The surface that this binder covers on its target is mostly helical, rich in positive charge with oily patches between, and bordered by a loop carrying lysine, histidines and prolines. The target is a thioesterase domain-containing protein from Endopterygota, possibly one domain of it, and the binder is a small designed protein.

Target sequence: MASRGLELVKTAIEKTLKTKTWGSFLKNLEVLSADKGNCTAEFTVQEEQLNYGGSLHGGCTCSLVDSVSTYALMTHAKNPHPGVSVDLHVSFIKAALPGEVITIEAKTKKLGRTLAFLDVEIFKKKDGSLIARGSHTKFVGFD
Starting binder: SGPRRRLRFEGKDVEYQLNDVYIDEDGDLIFDIDLWYDGEKYFVSLIYDPRTGDEEVNLQNYDPRVPPFVRRAARVILDRLLREYRREHGL

This is the structural model for those sequences.
Amino acid sequence: MASRGLELVKTAIEKTLKTKTWGSFLKNLEVLSADKGNCTAEFTVQEEQLNYGGSLHGGCTCSLVDSVSTYALMTHAKNPHPGVSVDLHVSFIKAALPGEVITIEAKTKKLGRTLAFLDVEIFKKKDGSLIARGSHTKFVGFD
Amino acid sequence: SGPRRRLRFEGKDVEYQLNDVYIDEDGDLIFDIDLWYDGEKYFVSLIYDPRTGDEEVNLQNYDPRVPPFVRRAARVILDRLLREYRREHGL
Repeated sequence: MASRGLELVKTAIEKTLKTKTWGSFLKNLEVLSADKGNCTAEFTVQEEQLNYGGSLHGGCTCSLVDSVSTYALMTHAKNPHPGVSVDLHVSFIKAALPGEVITIEAKTKKLGRTLAFLDVEIFKKKDGSLIARGSHTKFVGFD
Repeated sequence: SGPRRRLRFEGKDVEYQLNDVYIDEDGDLIFDIDLWYDGEKYFVSLIYDPRTGDEEVNLQNYDPRVPPFVRRAARVILDRLLREYRREHGL
């Protein structure tokens, strides 16, 4: 039986994909593990995610940082709310090319009463090289 | 994970399953459970602070339309799990 965190995150993705909202890139995302404030996923870079220069669009990288860090937060036992973004910062280190699989590793760095601090690293699955590094701050202090 | 258990509470049937028990980095006792009510499944974390005695119920599959009954049932389950935990650890 899949872990509760994995079931939770997969259900959230399925729900998003049934809407006509932002999130079609999630079709290429496979969540490998999700538990206790952490989430590891793989993403296959395909044609619809490319920038004009033929590599993974930086906007898609930002969307991956945003979504996978939120999935990590959702599995934290003390998380009261999925939250809203206050800050999203991404450093772009290396290009990812069509057909490459990238690994997204997100963790809850700190969960306070009102703010959640989330860290993300993205690697090429093939050789482990760093593609991007992100930080995401979310407001979670809803009543 | 433990066995799937039953609770009859306020005239309604609830099932739950204890999946994990641990002490987190803050020193809080955490019970992660699955809870079934009225055909729906809820992922619930039951949180106990041994320094203050504070109890919290946190639903991980956030939905503002979750029936208030689910939180009340979860609190009864927390009390049961705490009593069992104390018995098992001589507390």

On the target's helices, the site included R4, E7, L8, A12, K15, Y71 and M74; on its loops, K36 and the stretch from H76 to P82. The starting binder laid strands across it. Its D20 paired with target K36, its D24, D26 and D28 with target K78, and its K41 with target E7. F43 covered R4, E7 and L8, while N58, Q60 and Y62 reached the loop.

Nothing here was measured: the structures are models, and every verdict on binding is a computed one, drawn from how a structure prediction model scored the interface. Each variant was compared with the reference, the best design so far. A variant that beat the reference replaced it; otherwise the reference stayed.

## Variant 1: N19M + S45A + Y62F + F69L

This variant was more likely to bind, by the model, and became the reference. On strand 2, N19 had only grazed target R4, and M19 lay against it. On strand 4, A45 kept the contact S45 had with target A77. In the loop, Y62 had touched H81 and P82; F62 also reached M74 and P80, perhaps because losing the hydroxyl suited a less polar surface. Residue 69, on the binder's helix, had no steady target contact either way. The gain belongs to the set, not to any one mutation.

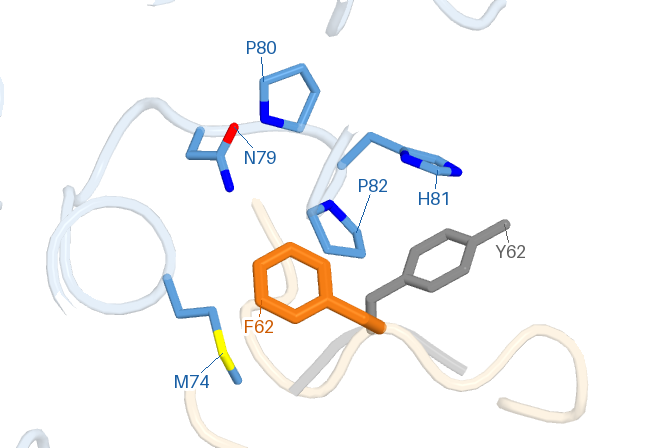
Y62F beside target residues M74, N79, P80, H81 and P82, with the old side chain gray, the new one orange and the target's residues blue. Throughout, dashed lines are the polar contacts of just the one model drawn; the discussion ignores those that don't recur across predictions.

## Variant 2: D20N + F43L + I47K + Q60R

The predicted effect was strongly negative. In the reference, D20 paired with target K36, F43 covered R4, E7 and L8, I47 lay on K78, and Q60 hydrogen-bonded to R4 and to the backbone of T75 and H76. The model could not place the variant reliably, so there are no new contacts to read. One plausible factor is charge: I47K and Q60R brought positive side chains to places where the target already had K78 and R4.

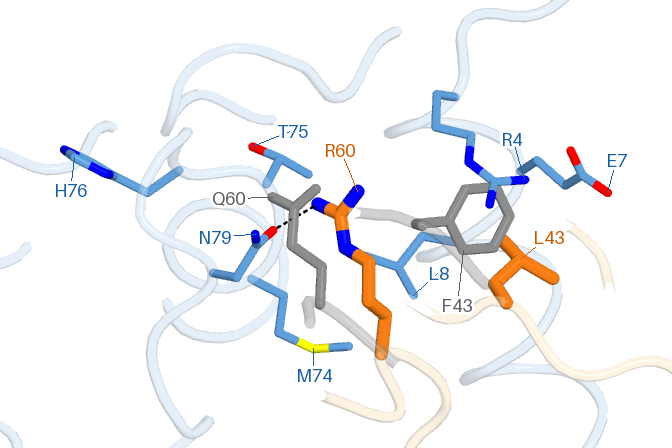
Q60R and F43L near target residues R4, E7, L8, M74, T75, H76 and N79.

## Variant 3: I30L + D34N + F43L + F62Y

By the score, this one was far inferior to the reference. I30 on strand 3 had brushed A77 and K78, D34 had paired with target R4, and F43 and F62 had covered their nonpolar neighbors. Again no dependable placement emerged. D34N removed a negative charge that had faced R4, which may have hurt, but the four mutations cannot be separated.

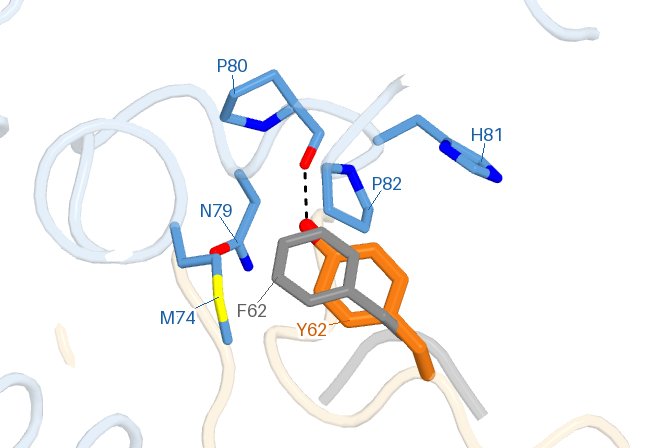
F62Y near target residues M74, N79, P80, H81 and P82.

## Variant 4: Q60S

Alone, this mutation was disfavored by the calculation. Q60 sits in a binder loop, where its side chain hydrogen-bonded to target R4 and to the backbone of T75 and H76. S60 made only light contact with L8 and M74. Serine is polar too, but probably too short to keep those bonds.

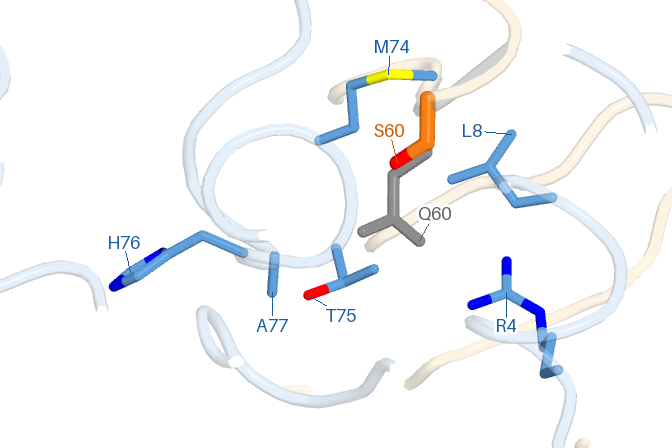
Q60S near target residues R4, L8, M74, T75, H76 and A77.

## Variant 5: Y22W + F43Y + N58P + Q60F

Here came a large predicted loss. Y22 had lain on target K36, F43 on the R4, E7 and L8 patch, and the side chains of N58 and Q60 had hydrogen-bonded to the target's backbone. None of the replacements had a trustworthy position. N58P and Q60F both took away side-chain amides that had made those bonds, a likely contributor, though Y22W and F43Y remain possible culprits.

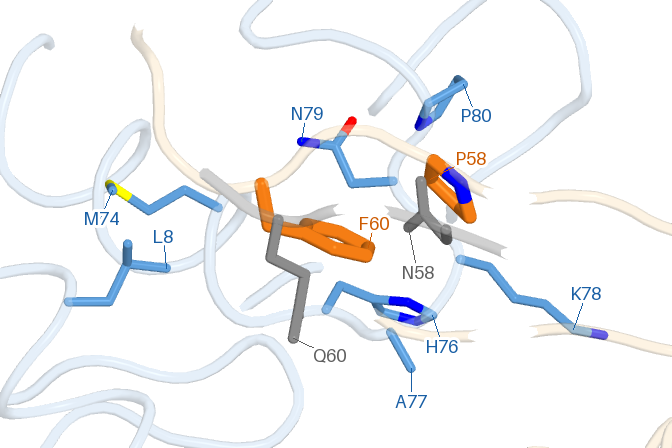
Q60F and N58P near target residues L8, M74, H76, A77, K78, N79 and P80.

## Variant 6: F43T

The variant was less likely to bind, by the model. F43, on strand 4, had covered target R4, E7 and L8; T43 only skimmed R4. Two neighboring bonds to R4 also went, one from the backbone of V44 and one from Q60. Threonine is much smaller than phenylalanine, so it probably left this patch poorly covered.

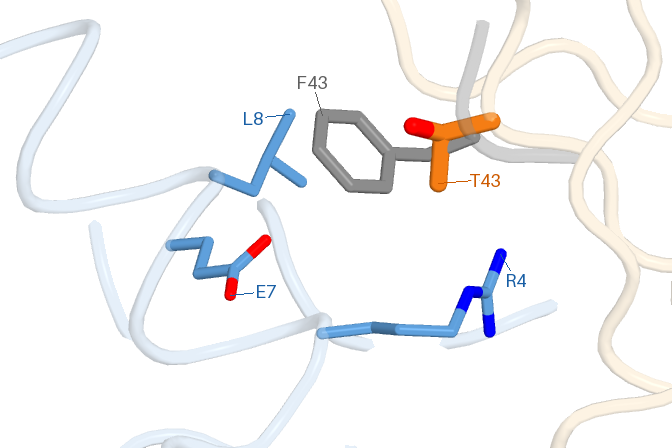
F43T near target residues R4, E7 and L8.

## Variant 7: F43M

What if the replacement was larger and still oily? This too was inferior by the score. M43 kept its contact with target R4 and E7 but lost L8, and the same two bonds to R4, from V44 and Q60, disappeared. Being nonpolar was evidently not enough in the model; the flat aromatic ring may matter.

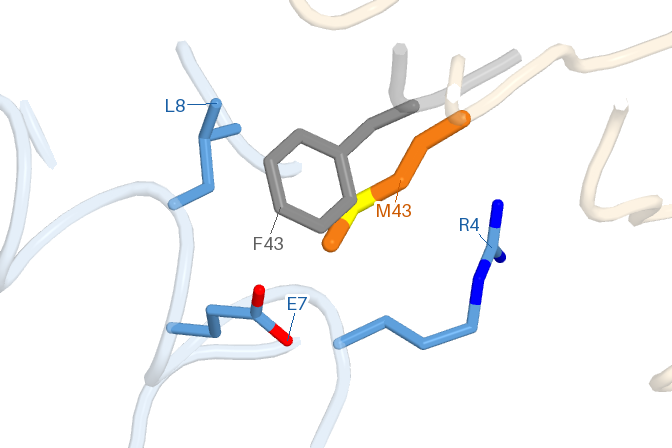
F43M near target residues R4, E7 and L8.

## Variant 8: Q60N

The calculation disfavored this mutation. N60 kept a hydrogen bond to the backbone of target H76 but lost those to R4 and to the backbone of T75. Nearby, F62 picked up A12 and let go of H81. Asparagine has the same amide as glutamine on a shorter chain, so reach is the likely shortfall.

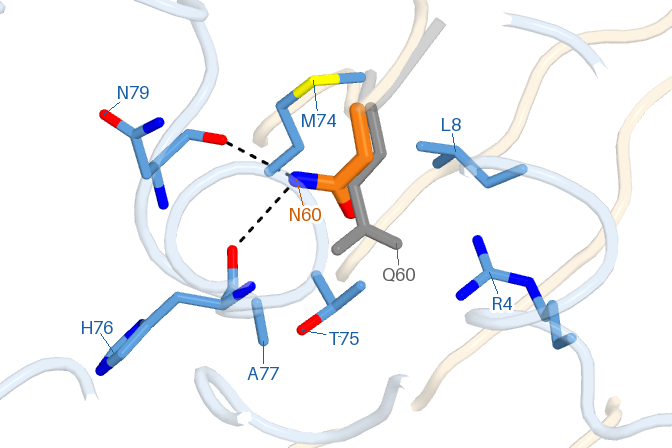
Q60N near target residues R4, L8, M74, T75, H76, A77 and N79.

## Variant 9: D26Q + I30P + I47S + F62Y

A large predicted loss followed. In the reference, D26 paired with target K78, I47 lay on that same lysine, I30 grazed A77 and K78, and F62 covered M74 and the loop from P80 to P82. The model gave no reliable placement for the new side chains. I30P put a proline into a strand, where it tends to disrupt the pairing, and that may have weighed heavily. The other three cannot be cleared.

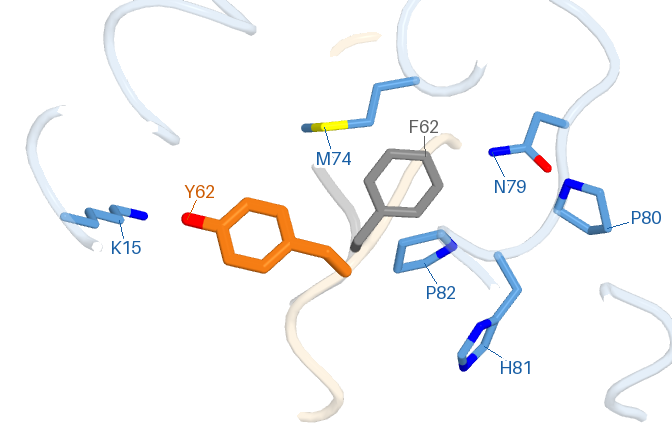
F62Y, with the variant laid onto the earlier design's pose, near target residues K15, M74, N79, P80, H81 and P82.

## Variant 10: M19D + D28H + D32Y + Q60W

This combination was far less likely to bind, by the model. M19 had lain against target R4, D28 had paired with K78, D32 had paired with R4, and Q60 had held its hydrogen bonds. No settled arrangement replaced them. D28H and D32Y gave up acids facing positive target residues, a reasonable suspect, but with four mutations at once it stays only a suspect.

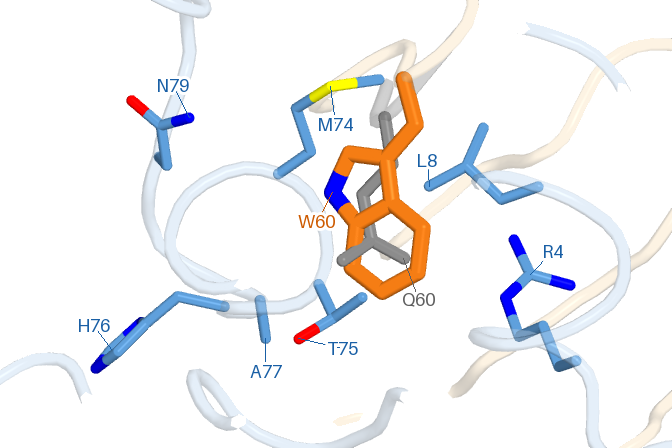
Q60W near target residues R4, L8, M74, T75, H76, A77 and N79.

## Variant 11: Y16F + M19H + Q60K + F62I

The predicted effect was negative, though this time the pose could be read. Residue 16 had no steady target contact before or after, and H19 still lay on target R4. K60 touched L8 and T75 and bonded to the backbone of M74 and H76, but its bond to R4 was gone, as expected when two positive side chains meet. I62 swapped M74 and the proline-rich loop for A12. Contacts from D32 and V44 to R4, and from N58 to N79, also vanished. The loss is shared among the mutations.

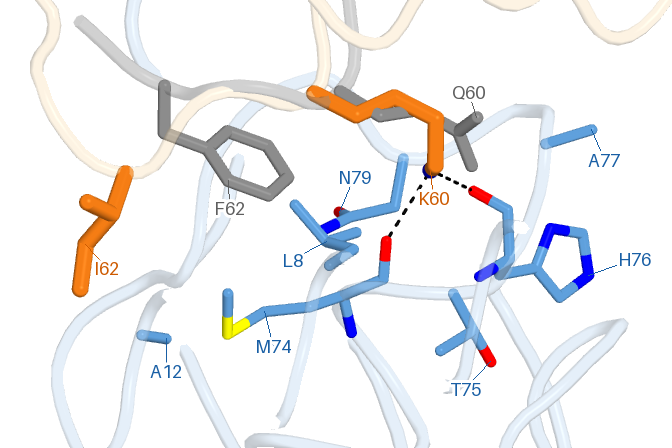
Q60K and F62I near target residues L8, A12, M74, T75, H76, A77 and N79.

## Variant 12: N58I

This single mutation was inferior by the score. On strand 5, the side chain of N58 had hydrogen-bonded to the backbone of target A77 and N79. I58 rested on P80 instead. Isoleucine cannot make side-chain hydrogen bonds, and the new oily contact apparently did not make up for them.

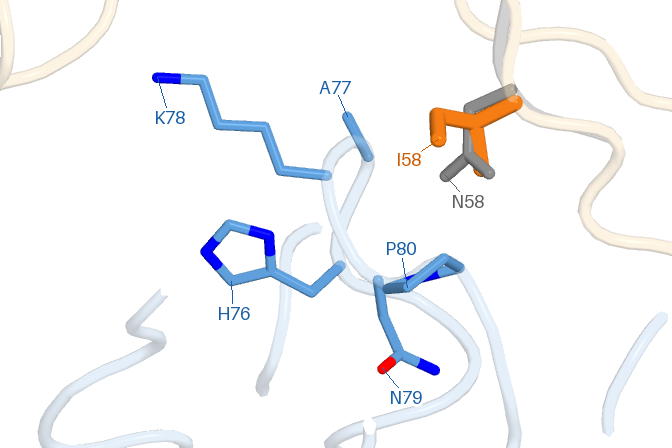
N58I near target residues H76, A77, K78, N79 and P80.

## Variant 13: D32R + K41R + A45S + N58D

The calculation strongly disfavored this set. D32 had paired with target R4, K41 with E7, A45 had touched A77, and N58 had bonded to the loop backbone. The model offered no confident view of what followed. K41R kept its positive charge, whereas D32R turned an attraction to R4 into a likely repulsion. That may be part of the story, not necessarily all of it.

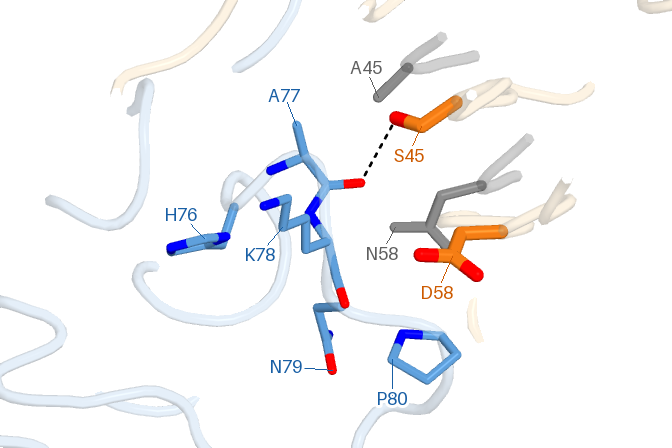
N58D and A45S near target residues H76, A77, K78, N79 and P80.

## Variant 14: F62M

A predicted gain, from one mutation, made this variant the new reference. F62 had covered target M74, P80, H81 and P82. M62 kept M74 but turned from the loop toward A12 and Y71 on the helices. Elsewhere, binder E40 paired with target K15, while N58 lost its bond to the backbone of N79. Methionine's flexible, nonpolar chain probably suited this helical patch.

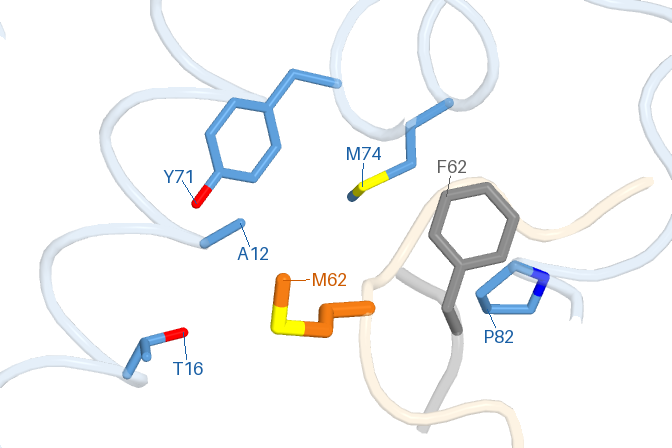
F62M, with the old binder laid onto the new pose, near target residues A12, T16, Y71, M74 and P82.

## Variant 15: V44W

The model favored this variant over the reference, which it replaced. On strand 4, residue 44 bonded to target R4 through its own backbone, before and after. The visible changes were nearby: I30 now lay on A77, and N58 touched N79. The tryptophan side chain showed no target contact of its own, so how it helped is unclear.

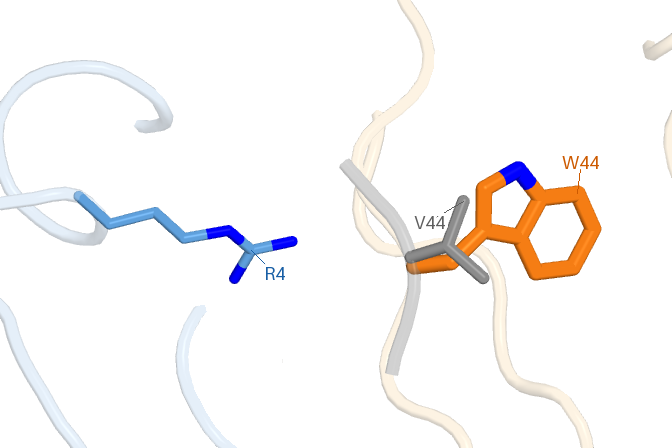
V44W near target residue R4.

## Variant 16: M19E + F43L + W44V + M62Y

Against the new reference, this was a large predicted loss. E19 scarcely met target R4, L43 kept R4 and L8 but dropped E7, and V44 lost its backbone bond to R4. Y62 went back to H81 and P82, leaving A12, Y71 and M74. D20 regained its pairing with K36, and N58 its bond to N79, yet E40 lost K15 and I30 lost A77. Weaker nonpolar coverage is a fair guess, with no single mutation to blame.

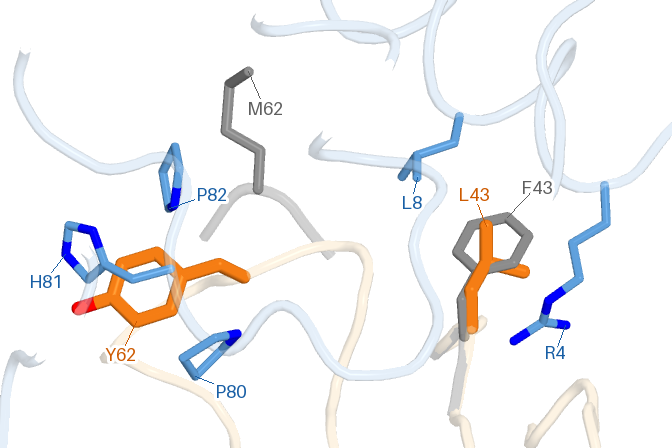
M62Y and F43L, with the old binder laid onto the new pose, near target residues R4, L8, P80, H81 and P82.

## Variant 17: Q60A

On its own, this mutation made binding far less likely, by the model. In this reference, Q60 bonded to target R4 and to the backbone of M74, and lay on L8. A60 left only faint contact with R4 and L8. The pairing of E40 with K15 and the contacts of I30 and N58 went as well, although D20 paired with K36. Alanine has no amide to bond with, the simplest explanation.

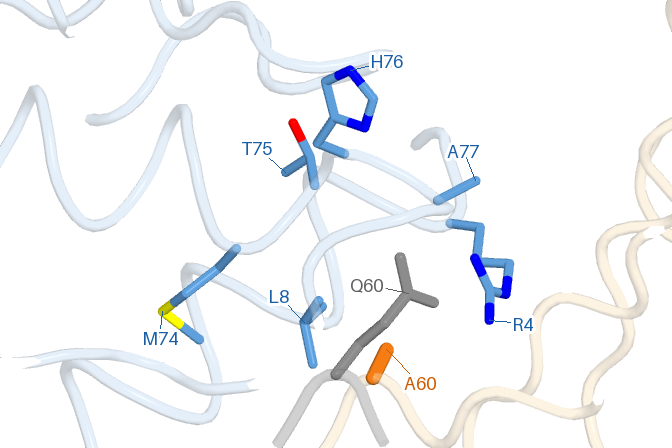
Q60A near target residues R4, L8, M74, T75, H76 and A77.

## Variant 18: W44I

The predicted effect was strongly negative. I44 kept the backbone bond to target R4, and N58 even gained one to the backbone of K78. The contacts therefore do not explain the drop. Isoleucine is smaller and not aromatic, so the model may be rewarding the bulk or ring of tryptophan here.

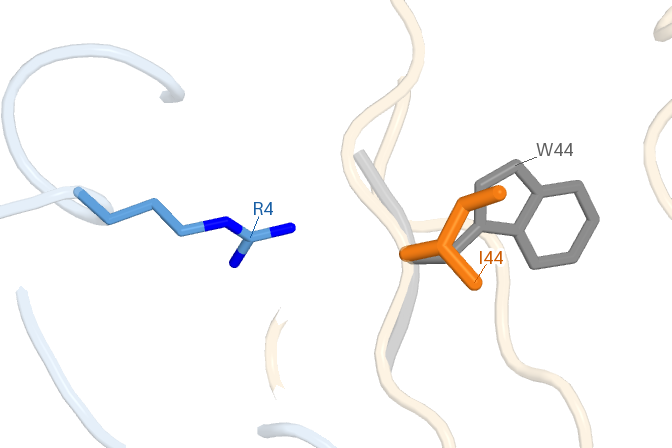
W44I near target residue R4.

## Variant 19: M19F + I33Y + I47L + Q60A

This one was far inferior by the score. M19 had lain on target R4, I33 had bonded to R4 through its backbone, I47 had touched K78, and Q60 had held R4 and the backbone of M74. The model found no dependable pose. Q60A had been heavily disfavored alone against this same reference, so it may account for much of the loss; the rest stays unresolved.

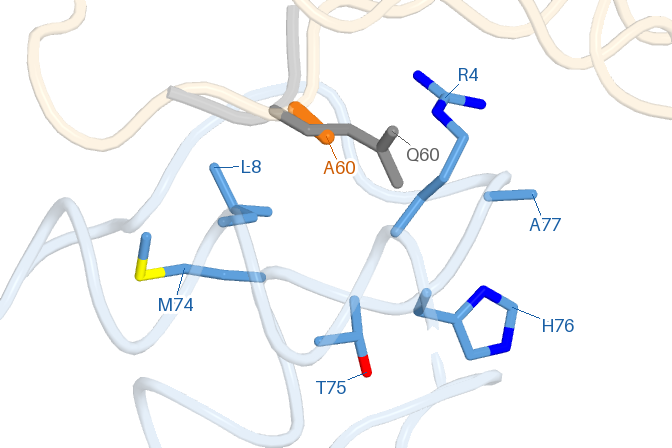
Q60A near target residues R4, L8, M74, T75, H76 and A77.

## Where the reference ended up

The best design was variant 15, which carried N19M, V44W, S45A, Y62M and F69L relative to the start. It was predicted to be far superior to that starting design.

Final binder: SGPRRRLRFEGKDVEYQLMDVYIDEDGDLIFDIDLWYDGEKYFWALIYDPRTGDEEVNLQNMDPRVPPLVRRAARVILDRLLREYRREHGL

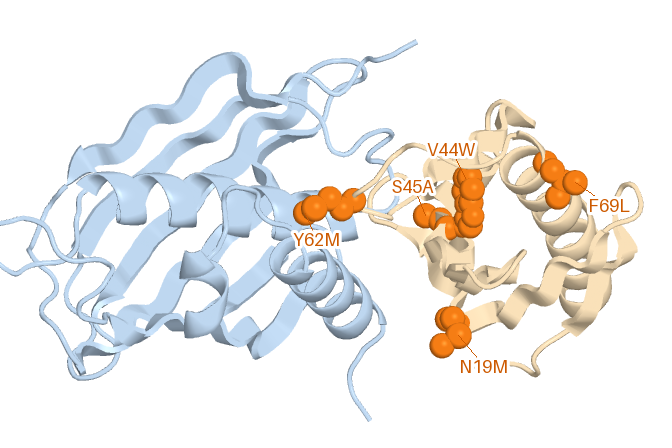
The whole final complex, with the target pale blue, the binder pale orange, and the side chains that differ from the start shown as orange spheres.

## What this target wants from a binder

The predictions favor glutamine at position 60, long enough to bond with target R4 and the nearby backbone. Serine, asparagine and alanine each lost alone, and every larger replacement lost in company. Position 43 wants phenylalanine over R4, E7 and L8: threonine and methionine lost alone, while leucine and tyrosine were tried only in losing sets.

At 62, methionine against A12, Y71 and M74 beat phenylalanine directly; tyrosine and isoleucine fell only within combinations. At 44, tryptophan beat both valine and isoleucine, for reasons the contacts do not show. At 58, asparagine, bonding to the loop backbone, beat isoleucine; proline and aspartate were never tested alone.

Around these, the final model set acids against the target's positive charges: D24, D26 and D28 near K78, D32 and D34 near R4, and E40 near K15. K41 answered E7. Keeping that pattern is sensible, but D24 and E40 were never changed and the others only in groups, so their separate worth is unknown. The same doubt covers methionine at 19 and alanine at 45.

What to avoid, as the predictions have it, is shortening Q60, shrinking F43, or trading N58 for an oily side chain. Putting positive charge opposite R4 or K78, or proline into the strands, looks unwise too, though on thinner evidence.